# A nanobody against a Halomonas tail assembly chaperone

The nanobody covers a mostly helical surface on a tail assembly chaperone from Halomonas, where aromatic and aliphatic side chains lie among charged ones. All structures and binding effects here are computed, not measured, and they may be mistaken.

Target, possibly one domain of the protein: MPYVVKEVPDIWVDVEIHTPGMDEPESLHARWRLYPYPEARARVEAIQAGEIEDEQLVEEDLLELSGALTADGKPLPHCQELVDDVMHKTYARRALILSWYRAQEGRAAAAEKN

Starting nanobody: EVQLQASGGGFVQPGGSLRLSCAASGSDFSKYSIGWFRQAPGKEREFVSAISDGIFPVSYYADSVKGRFTISRDNSKNTVYLQMNSLRAEDTATYYCAPVDITILRPLYDYWGQGTQVTVSS

Computed backbone of the complex, before any changes:
């Protein structure tokens, strides 16, 4: 189909968490703000320079987490407590931050993987 | 199914620099995250650094090399580089590159190919 000129302000991406002791990855989905290329590039450079820390990146750009469960298996919707839990755990935090980079490249959640 | 060859090793004095290259053949290099690993005699192979695929690649470093080593890639040359500065005797090892799963920083495959020797000595 033809390309249509438009803006896409955000994107859902997979967050694949490799929890220690589990054979299969656990999944979340994150909705991140999507920047135009010049702004995305500048933001990556600022991260590399240490001017943007993980917490700031999450505070400014993360719009929503979904797909989490409570310990008793009930859906846990987006909330600050969920974000804090993910950011507290090295293996989960790393997966979440990696997903920001994937978002800026337009790597949408599983439905577009082939 | 990418085939990788490490090169650029050598003999260097402490404080010196080397640049390793990891050149690809075969499959589409640009789809792979690439990691560097090293092994000294009598020791287990350890992670050194990795760089993700894509136009906004993310880089990871082992604590022991952070601030001294820089990983980069040039997809037009199907090559990943490891710039090693401020080299120390403990950096002496055979260095290997391999495609990795960037989410866990582990090799995708069970084989390693030939490495390149880095020797840091007075």
């Amino acid at each position: 189909m033809p390309y249509v000129v438009k803006e896409v302000p955000d994107i859902w991406v997979d967050v694949e968490i490799h929890t220690p002791g589990m054979d299969e990855p656990e999944s979340l989905h994150a909705r991140w703000r999507l920047y135009p290329y010049p702004e995305a590039r500048a933001r990556v450079e600022a991260i590399q320079a240490g001017e943007i820390e993980d917490e700031q990146l999450v505070e400014e750009d993360l719009l929503e987490l979904s797909g989490a469960l409570t310990a008793d298996g009930k859906p846990l919707p987006h909330c600050q407590e969920l974000v804090d839990d993910v950011m507290h755990k090295t293996y989960a935090r790393r997966a979440l931050i990696l997903s920001w980079y994937r978002a800026q490249e337009g790597r949408a959640a599983a439905a577009e993987k082939n | 199914e990418v085939q990788l060859q490490a090169s650029g090793g050598g003999f260097v004095q402490p404080g010196g620099s080397l640049r390793l290259s990891c050149a690809a053949s075969g499959s589409d290099f640009s789809k792979y995250s690439i990691g560097w690993f090293r092994q000294a005699p009598g020791k287990e192979r350890e992670f050194v650094s990795a760089i993700s695929d894509g136009i906004f690649p993310v880089s990871y470093y082992a604590d022991s090399v952070k601030g001294r080593f820089t990983i980069s890639r040039d997809n037009s040359k199907n090559t990943v580089y490891l710039q090693m500065n401020s080299l120390r005797a403990e950096d002496t090892a055979t260095y290997y590159c391999a495609p990795v799963d960037i989410t866990i920083l582990r090799p995708l495959y069970d084989y390693w190919g030939q490495g390149t020797q880095v020797t840091v000595s007075s």

Numbering runs sequentially along each chain, not by an antibody scheme. On the target, one helical stretch presents Tyr37, Ala40, Arg41, Val44 and Gln48, and another presents Arg94, Leu98, Tyr101, Arg102, Gln104 and Glu105. His18 and Arg107 lie in loops. The nanobody meets this surface with CDR2, CDR3 and its framework residue Tyr60.

All mutations are in the nanobody. Each mutant is made from and compared with the incumbent, the best design so far, which at first is the starting sequence.

## L105K

L105K, in CDR3, is predicted to destabilize the complex severely. The nanobody's Leu105 packs against the target's Arg94, whose long aliphatic stem can serve as a greasy surface. Lysine would put a positive charge beside that arginine, so repulsion is a plausible cause, although the mutant has no reliable pose in which to check it. The incumbent stays.

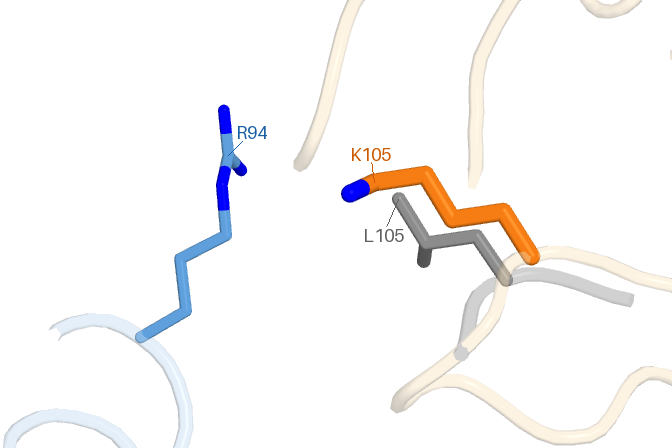
L105K beside the target's Arg94, with the old side chain in gray, the new one in orange and target residues in blue. In every panel, a dashed line is a polar contact in that particular model; the text counts only contacts that most of the models share.

## I55V and I102V

Pairing I55V in CDR2 with I102V in CDR3 is computed to be unfavorable. In the incumbent, Ile55 rests on the target's Glu105 and makes a backbone hydrogen bond to it, while Ile102 rests on the target's Leu98 and makes one to Arg94. Each valine is a carbon smaller and may pack less fully. The mutant's placement is uncertain, and the loss cannot be assigned to either mutation. Both isoleucines remain.

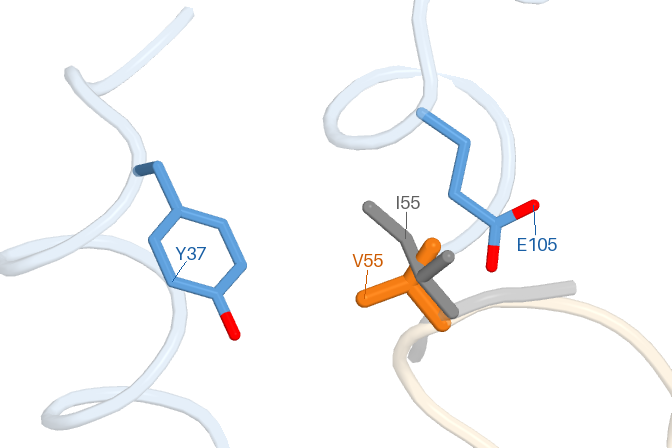
I55V with the target's Tyr37 and Glu105.

## G54K

The CDR2 mutant G54K is expected to be a much weaker binder. Gly54 only grazes the target's Glu105 and Arg107. A lysine might in principle pair with the glutamate, but it would also approach the arginine, and no dependable pose emerges. Glycine may be providing clearance, or a backbone shape that other residues adopt less easily. It is retained.

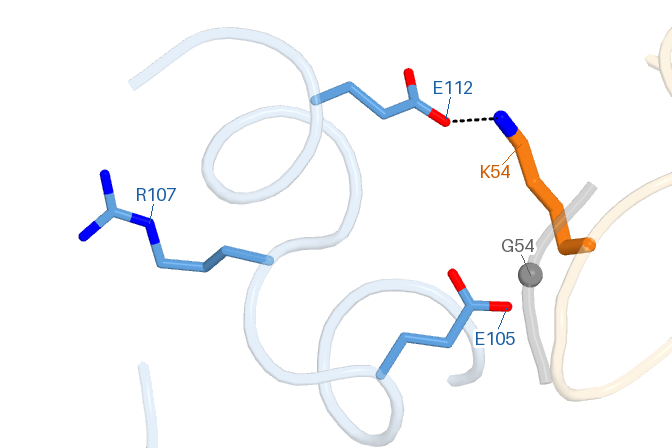
G54K near the target's Glu105, Arg107 and Glu112.

## F56Y

F56Y, also in CDR2, is predicted to be deleterious. The nanobody's Phe56 bridges the two helical stretches, packing against the target's Tyr37, Ala40, Arg41, Val44, Gln104 and Glu105, with a backbone hydrogen bond to Glu105. Tyrosine keeps the ring but adds a hydroxyl, which needs both room and a polar partner. The site may offer neither, though the mutant is not placed well enough to tell. Phenylalanine stays.

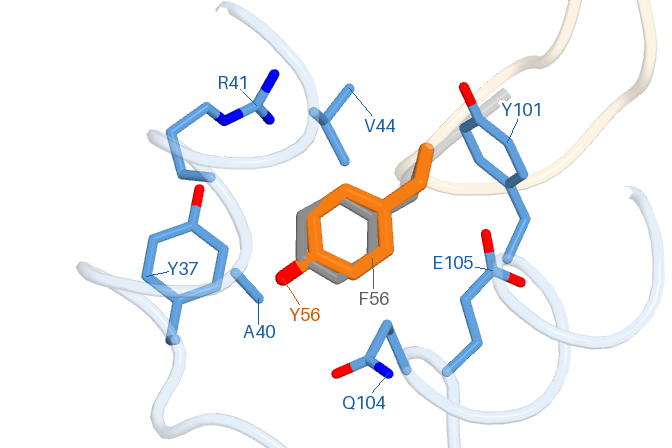
F56Y among the target's Tyr37, Ala40, Arg41, Val44, Tyr101, Gln104 and Glu105.

## V58T

The computed effect of V58T is strongly unfavorable. Val58, in CDR2, lies against the ring of the target's Tyr101. Threonine has almost the same shape, with a hydroxyl in place of a methyl, yet the mutant lacks a convincing pose. This suggests that the contact depends on nonpolar character, since a hydroxyl is costly to remove from water without a new hydrogen bond. The incumbent is unchanged.

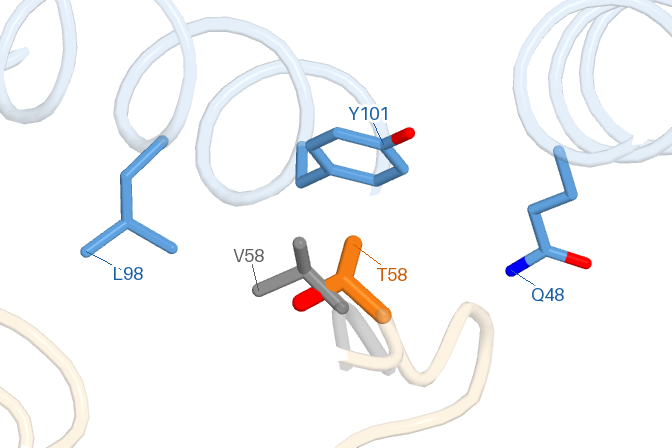
V58T with the target's Gln48, Leu98 and Tyr101.

## D53V

With D53V, the complex is predicted to be greatly destabilized. Asp53, in CDR2, forms a salt bridge with the target's Arg107. Valine can offer neither a charge nor a side-chain hydrogen bond, and the mutant cannot be positioned with confidence. Loss of the ion pair is the simplest reading, and the aspartate is kept.

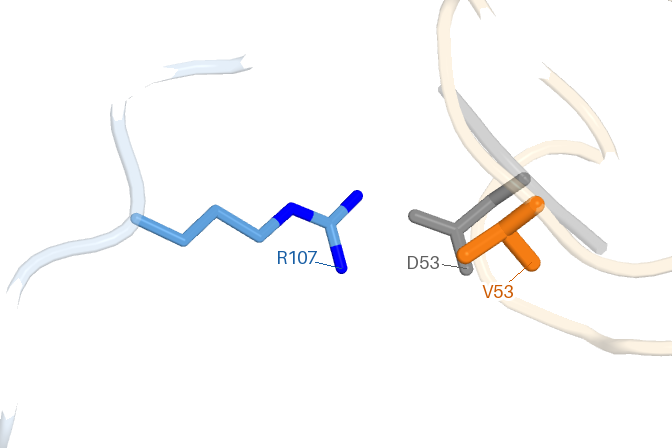
D53V beside the target's Arg107.

## G54R and P57H

The CDR2 double mutant G54R with P57H is expected to be a weaker binder. Where Gly54 scarcely met the target, Arg54 packs against the target's Arg107, bringing like charges close together. Pro57 only brushed the target's Gln48 and Tyr101, whereas His57 makes a backbone hydrogen bond to Gln48.

Repulsion may outweigh the new contacts, and losing proline may loosen the loop. The predicted penalty is smaller than for G54K, but the effects of the two mutations cannot be separated. Neither is carried forward.

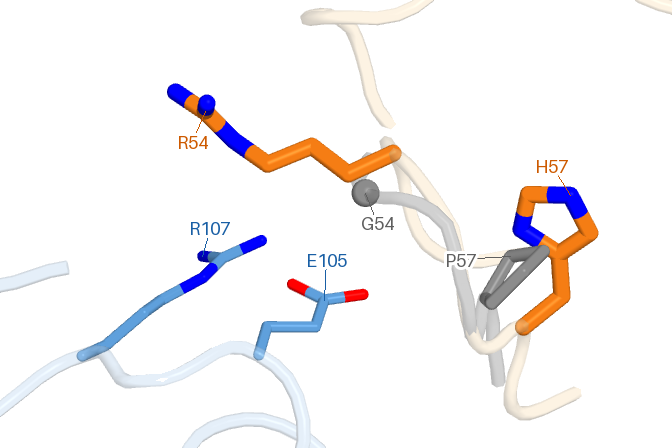
P57H and G54R, shown with the target's Glu105 and Arg107.

## F56S

F56S is predicted to be highly deleterious. Serine is small and polar, and cannot span the space that the phenyl ring fills between the target's Tyr37, Val44 and Gln104. No trustworthy pose is found. The predicted loss exceeds that for tyrosine, consistent with the ring itself supplying much of the packing. Phe56 remains.

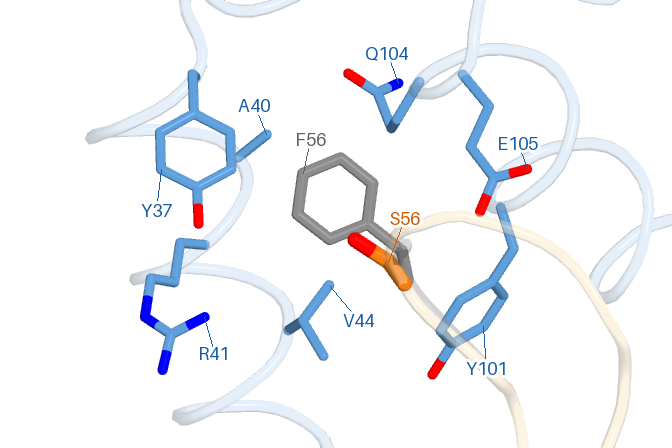
F56S laid onto the earlier design's pose, among the target's Tyr37, Ala40, Arg41, Val44, Tyr101, Gln104 and Glu105.

## F56P and I104L

Together, F56P and the CDR3 mutation I104L are computed to be very unfavorable. Proline removes the aromatic ring and constrains the backbone where the incumbent hydrogen-bonds to the target's Glu105. Leucine rearranges the branching of Ile104, which packs on the target's His18. Earlier results make position 56 the likelier cause, but the mutations are not tested apart and the binding geometry is unresolved. Both are dropped.

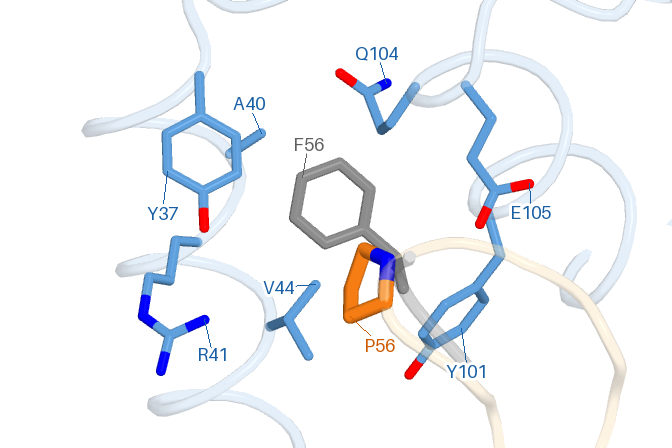
F56P laid onto the earlier design's pose, with the target's Tyr37, Ala40, Arg41, Val44, Tyr101, Gln104 and Glu105.

## D53I and F56Y

Combining D53I with F56Y is predicted to destabilize the complex sharply. Isoleucine cannot maintain the salt bridge to the target's Arg107, and tyrosine again brings a hydroxyl into the phenylalanine's site. The mutant has no well-defined pose. It fares worse than F56Y did alone, which suggests an added cost from losing Asp53 and agrees with D53V. The incumbent stands.

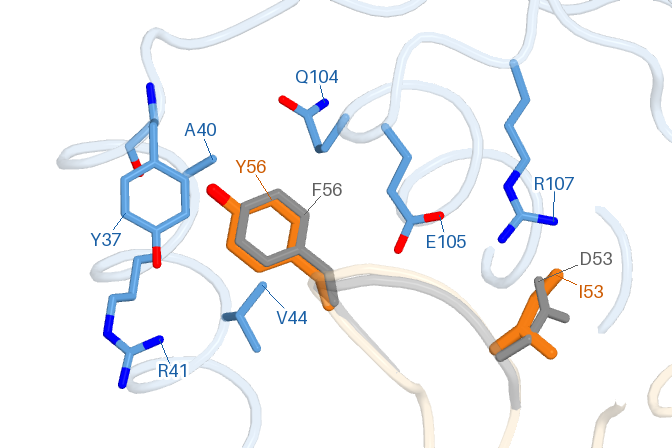
F56Y and D53I laid onto the earlier design's pose, with the target's Tyr37, Ala40, Arg41, Val44, Gln104, Glu105 and Arg107.

## F56D

A far weaker binder is expected from F56D. The target's Arg41 might seem a partner for aspartate, but the site also includes the nonpolar Ala40 and Val44 and the acidic Glu105. The short carboxylate probably forfeits the ring's packing and is hard to bury, and the prediction settles on no clear arrangement. Phe56 is retained.

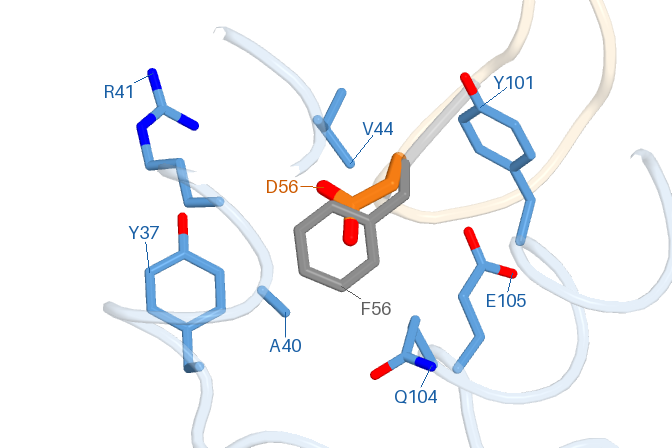
F56D laid onto the earlier design's pose, among the target's Tyr37, Ala40, Arg41, Val44, Tyr101, Gln104 and Glu105.

## G54H

For G54H, the predicted effect is severely deleterious. Histidine puts a ring where glycine lies just within reach of the target's Glu105 and Arg107, and the pose becomes unreliable. Because histidine is mostly uncharged at neutral pH, repulsion alone is unlikely to explain the results at this position. Crowding or backbone strain would fit lysine, arginine and histidine alike. Glycine stays.

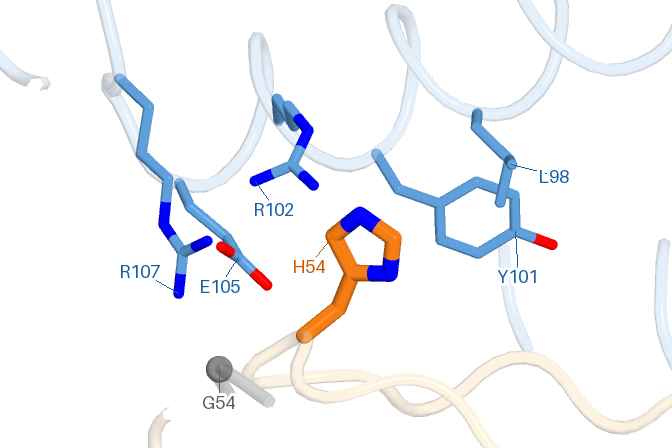
G54H with the target's Leu98, Tyr101, Arg102, Glu105 and Arg107.

## G54P

G54P is computed to be strongly unfavorable. It exchanges the most flexible residue for the most restricted, again with no credible pose. Position 54 sits between Asp53, which pairs with the target's Arg107, and Ile55 and Phe56, which hydrogen-bond to its Glu105. A change in loop shape could disturb all of these, which may explain why a residue with so little direct contact matters. The starting design is still the incumbent.

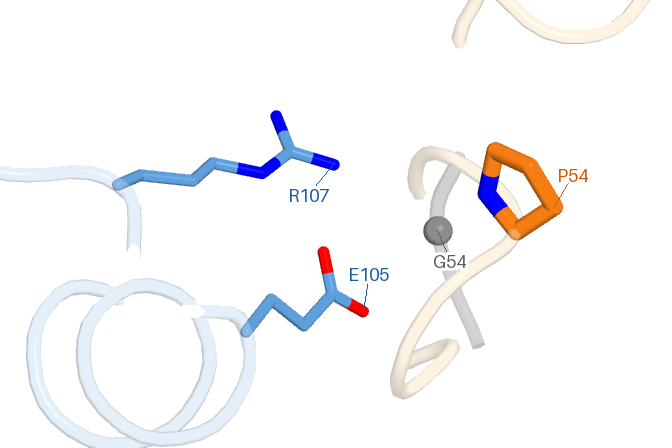
G54P laid onto the earlier design's pose, near the target's Glu105 and Arg107.

## V58I and T103G

V58I in CDR2 together with T103G in CDR3 is predicted to stabilize the complex. Ile58 packs on the target's Tyr101 as valine did, with an additional nonpolar carbon. Gly103 gives up the threonine's hydrogen bond to the target's His18 but keeps the backbone hydrogen bond to Arg94.

Isoleucine may cover the tyrosine better, or glycine may let CDR3 settle more comfortably, but no mutant isolates either effect. The bond to His18 appears dispensable in this combination. This mutant becomes the incumbent, and both mutations carry forward.

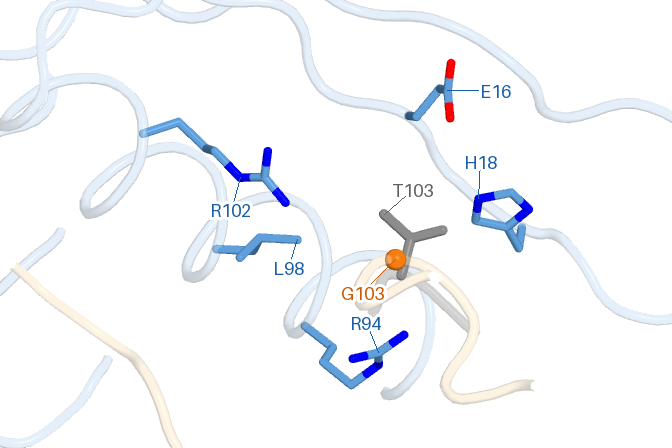
T103G with the target's Glu16, His18, Arg94, Leu98 and Arg102.

## I104S

I104S, in CDR3, is predicted to be beneficial. Both the old isoleucine and the new serine pack against the target's His18, so the contacts do not explain the gain. A small polar side chain may suit this histidine-bearing loop better than a bulky hydrophobic one. The mutant is the new incumbent, carrying V58I, T103G and I104S.

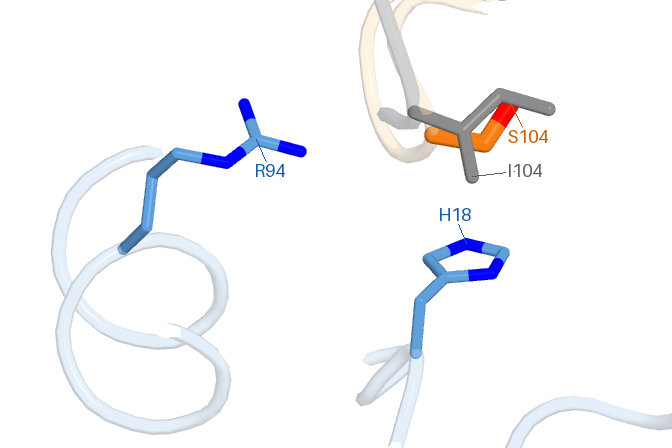
I104S with the target's His18 and Arg94.

## I58M

The I58M mutant is expected to be a weaker binder than the incumbent. Ile58 packs only on the target's Tyr101, while methionine also reaches Ile97 and Leu98, so wider contact brings no predicted benefit. A flexible chain may pay more to become ordered than a compact, branched one. Considered alongside V58T, the result suggests that this position needs both nonpolar character and a compact shape. Ile58 is kept.

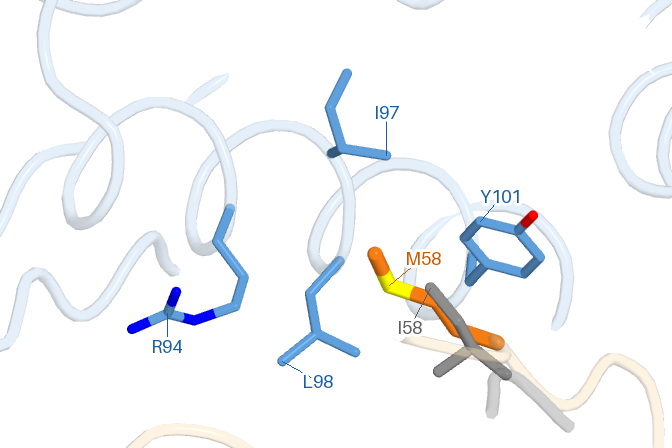
I58M with the target's Arg94, Ile97, Leu98 and Tyr101.

## I55D

I55D is computed to be unfavorable. In the current incumbent, Ile55 packs against the target's Tyr37 and Glu105 and makes backbone hydrogen bonds to Arg41 and Glu105. Aspartate preserves those bonds but loses the packing, and it forms no salt bridge with Arg41. The lost nonpolar contact is a likely cause, perhaps compounded by a negative charge near Glu105. Isoleucine remains.

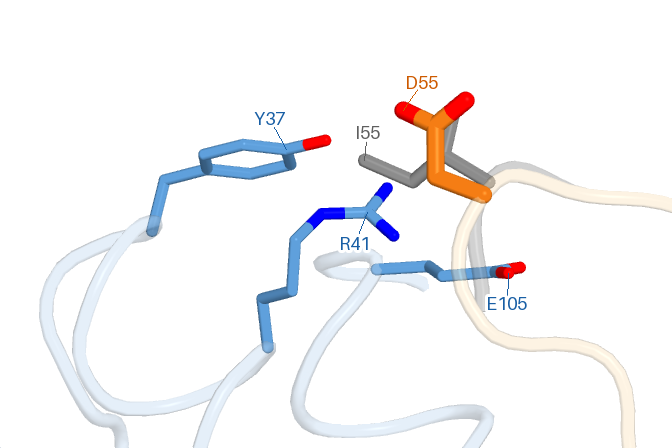
I55D with the target's Tyr37, Arg41 and Glu105.

## I55S

I55S is predicted to destabilize the complex. Serine keeps the backbone hydrogen bond to the target's Glu105, but loses the one to Arg41 and the packing on Tyr37 and Glu105. Since a neutral residue and an acidic one both fall short, missing hydrophobic bulk is the more general explanation, and it is compatible with the earlier double mutant containing I55V. The incumbent holds.

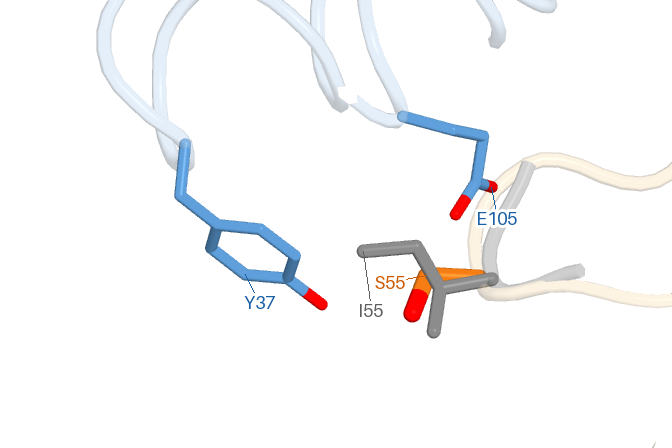
I55S with the target's Tyr37 and Glu105.

## What the target wants from a binder

The best design carries V58I, T103G and I104S. It is expected to be a much stronger binder than the starting nanobody, although its modelled interface is only moderately confident.

Final nanobody: EVQLQASGGGFVQPGGSLRLSCAASGSDFSKYSIGWFRQAPGKEREFVSAISDGIFPISYYADSVKGRFTISRDNSKNTVYLQMNSLRAEDTATYYCAPVDIGSLRPLYDYWGQGTQVTVSS

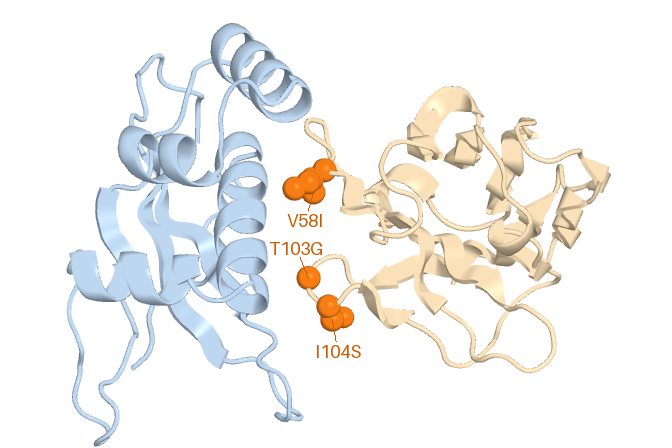
The whole final complex, with the target in pale blue, the nanobody in pale orange and the side chains that differ from the start as orange spheres.

The predictions favor an interface anchored by CDR2. The nanobody's Phe56 fills the site between the target's helical stretches, and even tyrosine is a poorer fit. Position 55 prefers isoleucine against the target's Tyr37 and Glu105, and position 58 a compact, branched hydrophobe against Tyr101. Asp53 supplies the negative charge, forming salt bridges in the final model with the target's Arg102 and Arg107. Position 54 does best as glycine.

Around the target's Arg94, the favored design keeps packing from the nanobody's Leu105 and backbone hydrogen bonds from Ile102 and Gly103, with Ile102 also resting on the target's Leu98. The nanobody's Tyr60 packs on Arg94 too, but is untested. Near the target's His18, the predictions favor serine over isoleucine at position 104 and accept glycine at 103, the latter judged only alongside V58I.

They argue against small or polar replacements at nanobody positions 55 and 56, threonine or methionine at 58, a hydrophobe at 53, bulk or rigidity at 54, and positive charge placed against the target's arginines.